# Editing a minibinder against a fly GST C-terminal domain-containing protein

Target, a GST C-terminal domain-containing protein from Cyclorrhapha: MGAPLEESKKSKLNEALYWLESMLKGRTWLAAEHFTIADLTCGVTVSQIEAFEFDLRSYPKVRDWLQRFKDELEPYGYQEINQSGAEVLAEMFKAKLLK

Starting binder, 94 residues: SRIEEIIAAHKKLFDELFGFEGSADEETEEALKKMERLFNQDASLEKMIEFYKLGGEAAAKLLAAAEEDDDEDEKIFYSFQLRQNAKMLRRMKQ

Predicted structure:
């Protein structure tokens, strides 16, 4: 379901983010020394998590990595496309919560 | 392996974010397997195009299933995924 997260789901989401944070220790990218499809796949998903305003302050390596991912996709307008789409999606689900 | 770990972490992030339980249906799993085969590949323009094409195909399948189940949240989510994938593909093919 696409609604904002229940408390138990927030806990499991934090577990997955800690896992991702751990994988980034001593690394610039997830799978290799350079940008790979693994970073693209994960970056799209984490971008949506950020758009839901989920607190990422505990995951500084994920935050730095996410910015690097966005920089890599900047030539294709990722920020314009991703940000607008992610914000629209978040607003749609916030509205359903208010009902 | 490291790739398997990354795939598992991503699946956990995706499933927890959107509330989907366990494994997807067979059609969705086939689409995801195609995307996973790309995970360790350099993100060249050709591979990024393939990623977004496969993502759009998966989103289209998931949207059709959501329409059949009349799942409003999934219909909204996957129709947006399909649109955003199409926008990125258009930009990359310019």
């Amino acid at each position: 379901m696409g609604a904002p997260l229940e408390e138990s789901k927030k806990s499991k989401l934090n577990e997955a983010l800690y896992w991702l944070e751990s994988m980034l220790k001593g690394r610039t990218w997830l799978a290799a020394e350079h940008f790979t499809i693994a970073d693209l796949t994960c970056g799209v998903t984490v971008s949506q998590i950020e758009a839901f305003e989920f607190d990422l302050r505990s995951y500084p390596k994920v935050r730095d990595w996410l910015q690097r991912f966005k920089d890599e996709l900047e030539p294709y307008g990722y920020q314009e496309i991703n940000q607008s789409g992610a914000e629209v999606l978040a607003e749609m689900f916030k509205a359903k919560l208010l009902k | 392996s490291r790739i398997e770990e990354i795939i598992a972490a991503h699946k956990k992030l995706f499933d927890e974010l959107f509330g989907f339980e366990g494994s997807a249906d067979e059609e969705t799993e086939e689409a995801l397997k195609k995307m996973e085969r790309l995970f360790n590949q350099d993100a060249s323009l050709e591979k990024m195009i393939e990623f977004y094409k496969l993502g759009g195909e998966a989103a289209a399948k998931l949207l059709a299933a959501a329409e059949e189940d009349d799942d409003e949240d999934e219909k909204i989510f996957y129709s947006f995924q399909l649109r955003q994938n199409a926008k990125m593909l258009r930009r990359m093919k310019q």

The site is mostly helical. Binder helix 1 runs from target Trp19 and Met23 toward Phe52, the binder's middle meets target residues 34–41, and helix 4 lies along the target from Tyr76 to Phe93. All structures and binding changes here come from a model's predictions, not from measurements.

Each design edits the best design so far. Residues are the binder's unless labelled as the target's.

## Design 1

Lys12 forms a salt bridge with target Glu15, Asp73 touches target Phe93, and Arg91 pairs with target Glu80. What follows from Lys12 to Trp, Asp73 to Phe and Arg91 to Tyr?

Prediction: Computed binding goes down. Trp12 and Tyr91 still touch the target, while Phe73 finds no steady partner. Aromatic packing probably fails to repay the lost salt bridges.

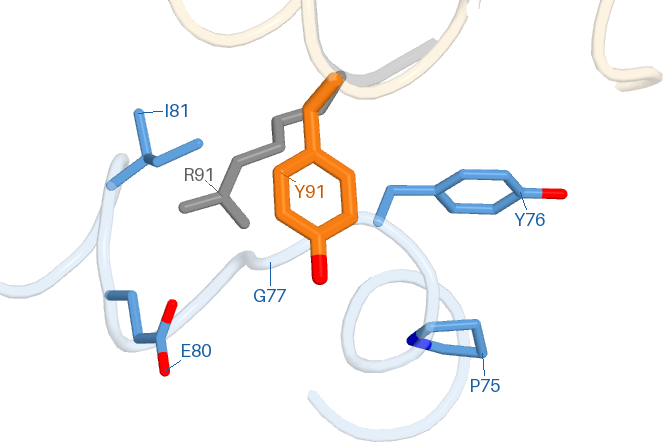
Arg91 to Tyr, with the old side chain gray, the new one orange, and target residues including Tyr76, Glu80 and Ile81 blue. Here and below, any dashes link polar atoms that lie close in one sampled model; a bond that most other predictions lack is treated as absent in the text.

## Design 2

Ala43 bonds backbone to backbone with target Phe35, and Lys87 touches target Ile81. How do Ala43 to Glu and Lys87 to Val fare?

Prediction: Predicted affinity decreases sharply. Val87 keeps its contact, but the loop loses its backbone bonds to target Phe35 and Ile37. Repulsion between Glu43 and nearby target Glu72 may dislodge it.

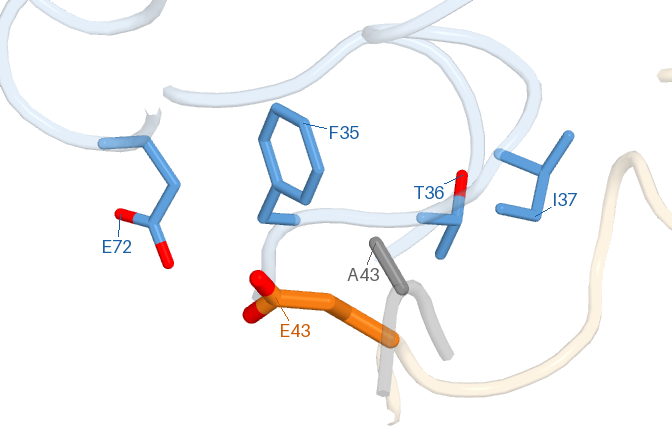
Ala43 to Glu beside target Phe35, Thr36, Ile37 and Glu72.

## Design 3

Leu17 meets target Gln48, Ile49 and Phe52; Phe51 meets target Ile37, Leu40 and Thr41; Asp73 meets target Phe93. What about Leu17 to Lys, Phe51 to Pro and Asp73 to Arg?

Prediction: These edits are expected to hurt greatly. The binder cannot be placed reliably, so its contacts are unknown. A buried charge and a helix-breaking proline are plausible causes.

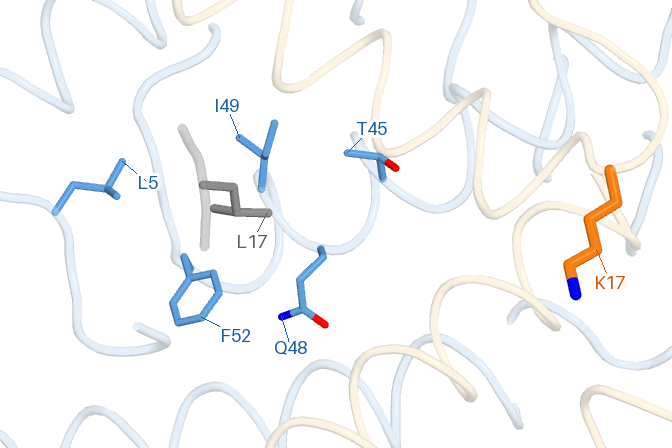
Leu17 to Lys, overlaid on the earlier pose, near target Gln48, Ile49 and Phe52.

## Design 4

Ala9 touches target Trp19, and Phe51 rests on target Ile37, Leu40 and Thr41. What do Ala9 to Leu and Phe51 to Tyr do?

Prediction: The modelled interface improves, and both edits carry forward. Leu9 additionally reaches target Ala16 and Leu20, while Tyr51 keeps the same partners. Leucine may fill spare hydrophobic space, though neither edit is tested alone.

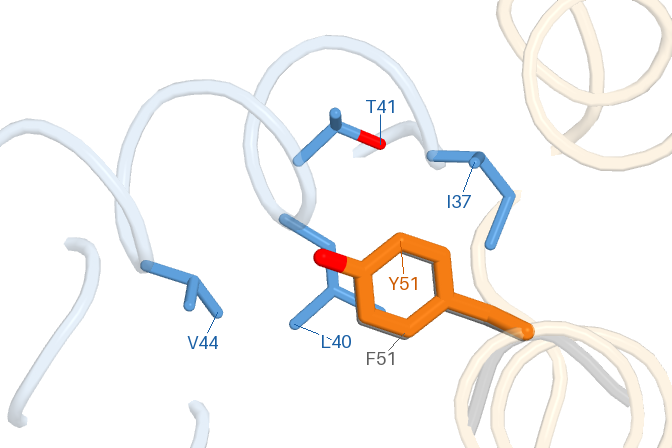
Phe51 to Tyr beside target Ile37, Leu40 and Thr41.

## Design 5

Leu13 touches target Ala16 and Leu17; Tyr51 and Tyr52 share target Leu40. What comes of Leu13 to Met, Tyr51 to Leu and Tyr52 to Phe?

Prediction: Computed binding barely moves, and the edits are dropped. Met13 shifts to target Cys42, Val46 and Ile49, while Leu51 and Phe52 retain target Leu40. These positions seem to tolerate some hydrophobic exchanges.

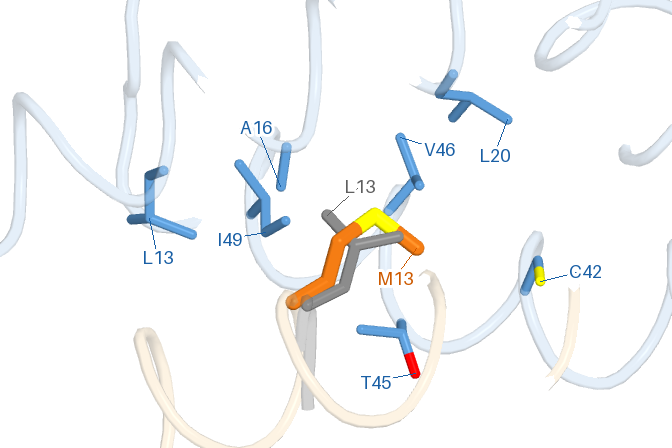
Leu13 to Met among target Ala16, Cys42, Val46 and Ile49.

## Design 6

Phe77 lies against target Leu89, and Gln81 grazes target Gln48. How do Phe77 to Tyr and Gln81 to Glu fare?

Prediction: The pair is expected to enhance affinity and is kept. Tyr77 holds the same contact, and Glu81 hydrogen-bonds to target Gln48. That bond may contribute, since a carboxylate readily accepts an amide's hydrogen.

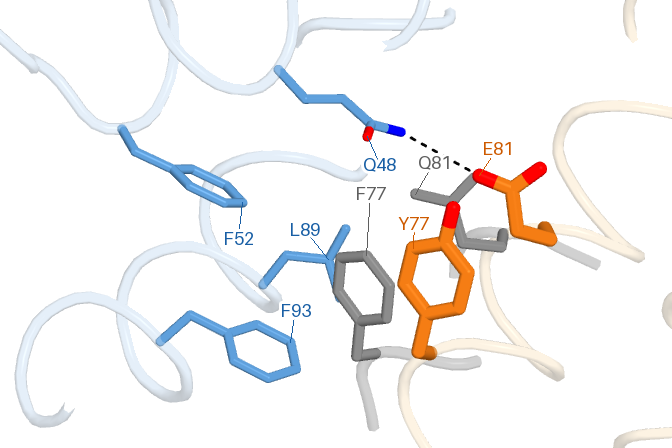
Phe77 to Tyr and Gln81 to Glu near target Gln48 and Leu89.

## Design 7

Arg2 hydrogen-bonds to the backbone of target Met23 and Leu30, close to like-charged target Arg27. Leu13 touches target Ala16 and Leu17. What follows from Arg2 to Ile and Leu13 to Val?

Prediction: The modelled interface deteriorates markedly. Ile2 touches only target Met23, and Val13 shifts to target Thr45 and Ile49. Losing arginine's bonds probably outweighs any relief from repulsion, and valine suits helices less well.

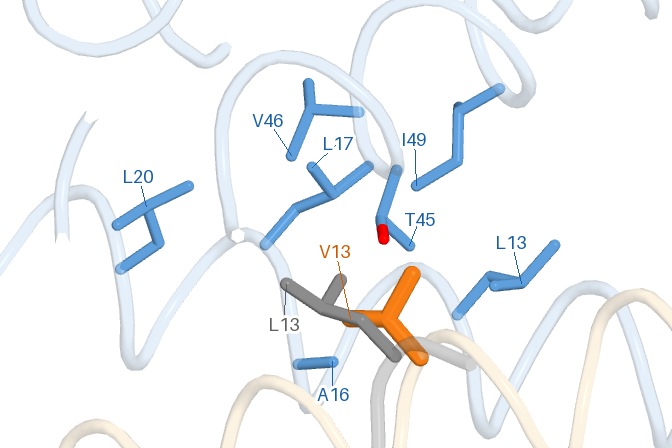
Leu13 to Val among target Ala16, Leu17, Thr45 and Ile49.

## Design 8

Phe39 lies on target Ala38 and Thr41, its backbone bonding to target Thr36 and Ala38. Asp42 hydrogen-bonds to target His34. What about Phe39 to Ser and Asp42 to Gln?

Prediction: Computed binding goes down steeply. No dependable pose emerges, so contacts cannot explain the drop. Perhaps the ring helps seat the backbone for bonding.

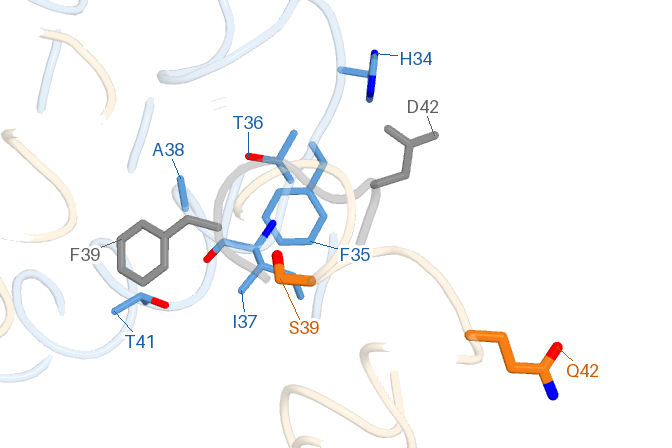
Phe39 to Ser and Asp42 to Gln, overlaid on the earlier pose, near target His34, Thr36, Ala38 and Thr41.

## Design 9

Leu13 contacts target Ala16 and Leu17, while Glu16 contacts the target's Lys12 and Leu13. What do Leu13 to Gln and Glu16 to Lys do?

Prediction: They are expected to reduce affinity. Gln13 retains only target Ala16, and Lys16 has no lasting contact. A polar amide likely suits this hydrophobic patch poorly, and target Lys12 may repel the new lysine.

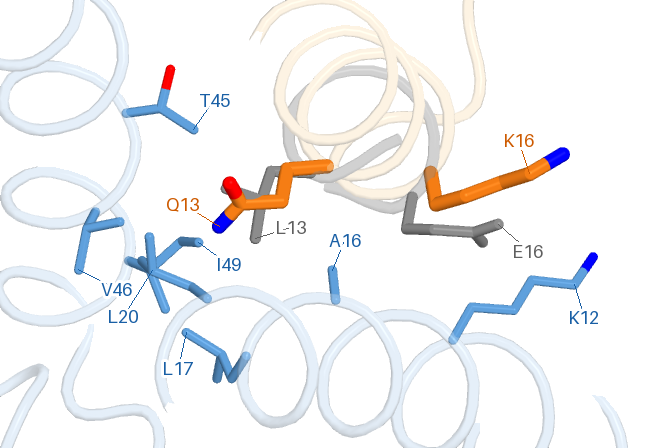
Leu13 to Gln and Glu16 to Lys near target Lys12, Ala16 and Leu17.

## Design 10

Leu45 rests on target Tyr76, and Gln84 hydrogen-bonds to the backbone of target Ile81. What comes of Leu45 to Lys and Gln84 to Ile?

Prediction: Predicted affinity holds about level, and neither edit stays. Lys45 only brushes its partner, Ile84 trades the bond for packing, and Met48 gains target Leu73. Gains and losses may cancel.

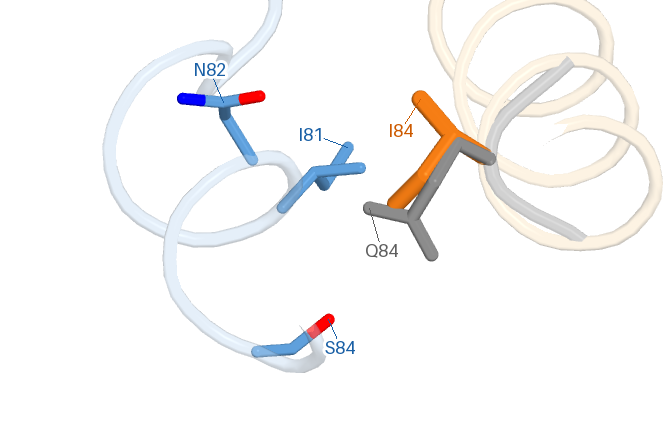
Gln84 to Ile beside target Ile81, Asn82 and Ser84.

## Design 11

Phe18 touches target Phe52, and Tyr51 touches target Ile37, Leu40 and Thr41. How do Phe18 to Glu and Tyr51 to Phe fare?

Prediction: They are expected to hurt badly. The binder shifts, Glu18 lacks a steady partner, and Phe51 exchanges target Ile37 for Val44. Since Phe51 merely restores the starting residue, charge beside the target's aromatic ring is the likelier cause.

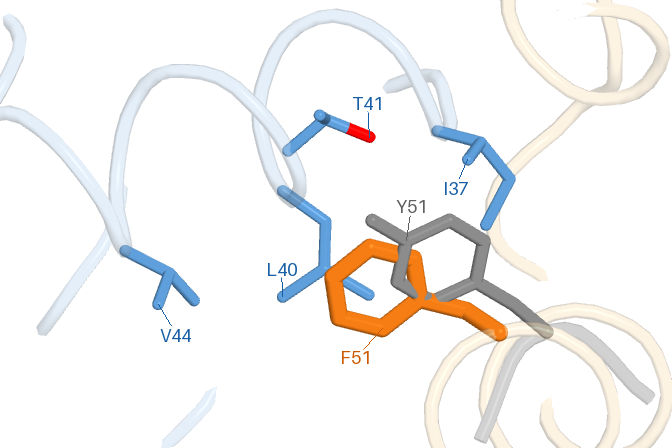
Tyr51 to Phe near target Ile37, Leu40, Thr41 and Val44.

## Design 12

Leu9 sits among target Ala16, Trp19 and Leu20; Met48 spans target Leu40 and Tyr76. What follows from Leu9 to Trp and Met48 to Leu?

Prediction: The modelled interface deteriorates. Trp9 reaches target Met23 and Cys42, but neighbouring Ile6 and Lys12 lose contacts, and Leu48 lets go of target Leu40. The large ring may crowd helix 1.

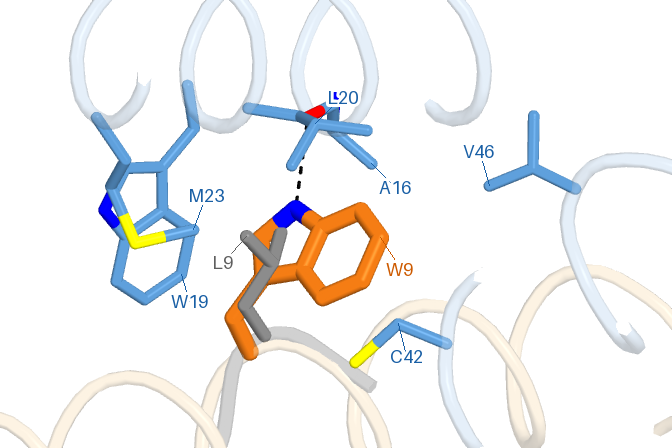
Leu9 to Trp among target Ala16, Trp19, Leu20, Met23 and Cys42.

## Design 13

Phe18 touches target Phe52, Tyr52 touches target Leu40, and Ile76 skims target Val88 and Leu89. What about Phe18 to Tyr, Tyr52 to Ile and Ile76 to Met?

Prediction: Predicted affinity increases, and all three edits carry forward. Tyr18 adds target Leu89 and Phe93 and hydrogen-bonds to target Gln48, while Glu81 loses its bond there. Met76 reaches target Met92, Phe93 and Lys96, and Ile52 has no stable contact. Fuller coverage around target Phe93 plausibly outweighs the losses.

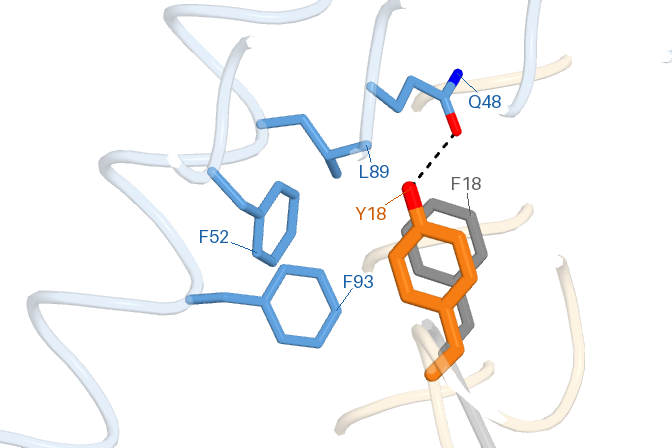
Phe18 to Tyr among target Gln48, Phe52, Leu89 and Phe93.

## Design 14

Ile3 grazes target Ala31, His10 hydrogen-bonds to target Thr45, and Tyr18 bonds to target Gln48 amid aromatic packing. What do Ile3 to Glu, His10 to Phe and Tyr18 to Glu do?

Prediction: Computed binding goes far down. Neither glutamate engages steadily, and Phe10 touches target Thr41 and Cys42 without histidine's bond. As in design 11, Glu18 is suspect, though not isolated.

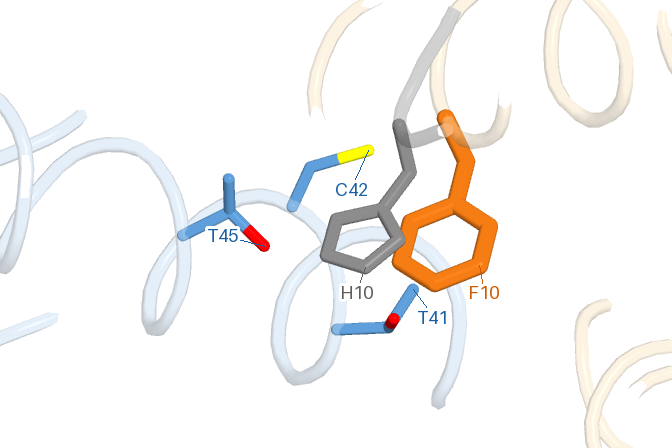
His10 to Phe beside target Thr41, Cys42 and Thr45.

## Design 15

Leu9 contacts target Ala16, Trp19 and Leu20; Ala43 contacts target Phe35 and Thr36. What comes of Leu9 to Phe and Ala43 to Phe?

Prediction: The pair is expected to reduce affinity. Both rings find extra partners, and Phe43 keeps its backbone bond, yet Ile6, Lys12 and Leu13 lose contacts. This echoes design 12, suggesting too much bulk at position 9.

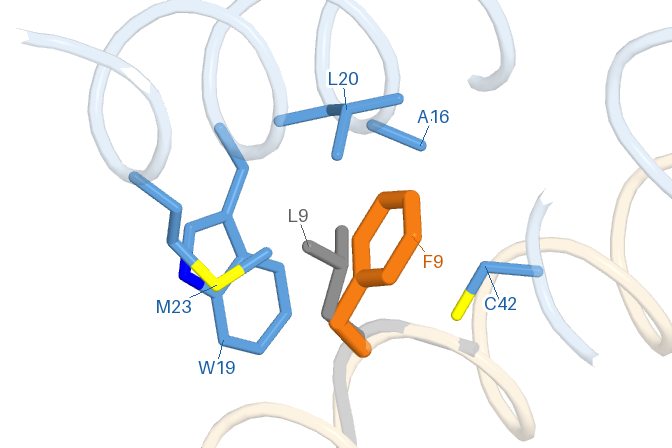
Leu9 to Phe among target Ala16, Trp19, Leu20, Met23 and Cys42.

## Design 16

Asp73 touches target Phe93 and forms a salt bridge with target Lys96; Arg91 lies on target Tyr76 and Ile81. How do Asp73 to Glu and Arg91 to Val fare?

Prediction: Computed binding is essentially unchanged, so neither is kept. Glu73 preserves the bridge, and Val91 touches target Gly77 and Ile81. Arginine's charge appears dispensable here.

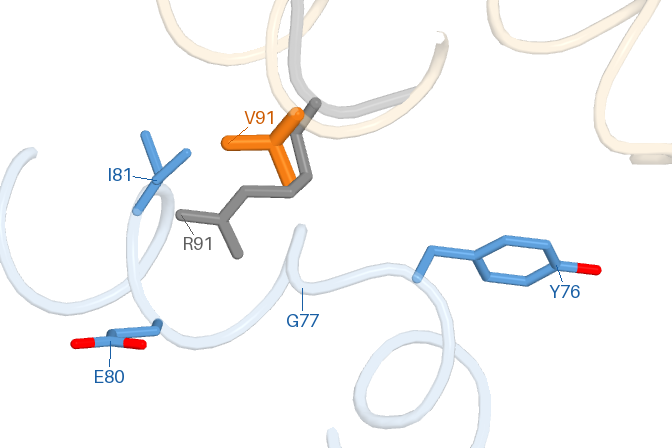
Arg91 to Val near target Tyr76, Gly77, Glu80 and Ile81.

## The best design and what the target wants

Design 13 is best overall, with predicted binding far above the start. It carries Ala9 to Leu, Phe18 to Tyr, Phe51 to Tyr, Tyr52 to Ile, Ile76 to Met, Phe77 to Tyr and Gln81 to Glu.

Final sequence: SRIEEIIALHKKLFDELYGFEGSADEETEEALKKMERLFNQDASLEKMIEYIKLGGEAAAKLLAAAEEDDDEDEKMYYSFELRQNAKMLRRMKQ

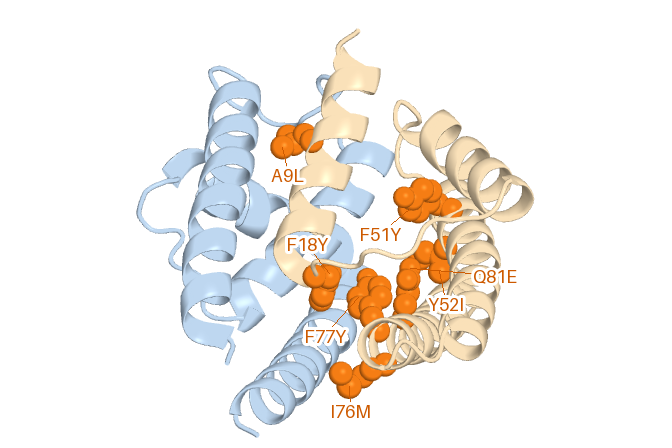
The final complex, with the target pale blue, the binder pale orange and the changed side chains as orange spheres.

Because edits always come in groups, preferences at single positions are inferences. On helix 1, the predictions favor medium hydrophobic side chains at 9, 13 and 17, and tyrosine at 18 against target Gln48, Phe52 and Phe93. They also favor keeping the hydrogen-bonding Arg2 and His10, with Lys12 and Glu16 facing opposite charges.

In the middle, they favor Phe39 and a small Ala43, whose backbones bond to the target, and a sizeable hydrophobic or aromatic residue at 51. On helix 4, they favor methionine at 76, an acid at 73 near target Lys96, and the pairing of Tyr77 with Glu81. Positions 45, 52, 84 and 91 look more forgiving.

The predictions disfavor aromatic bulk at 9, polar or charged replacements at 13 and 17, glutamate at 18 or 43, and proline within helix 3.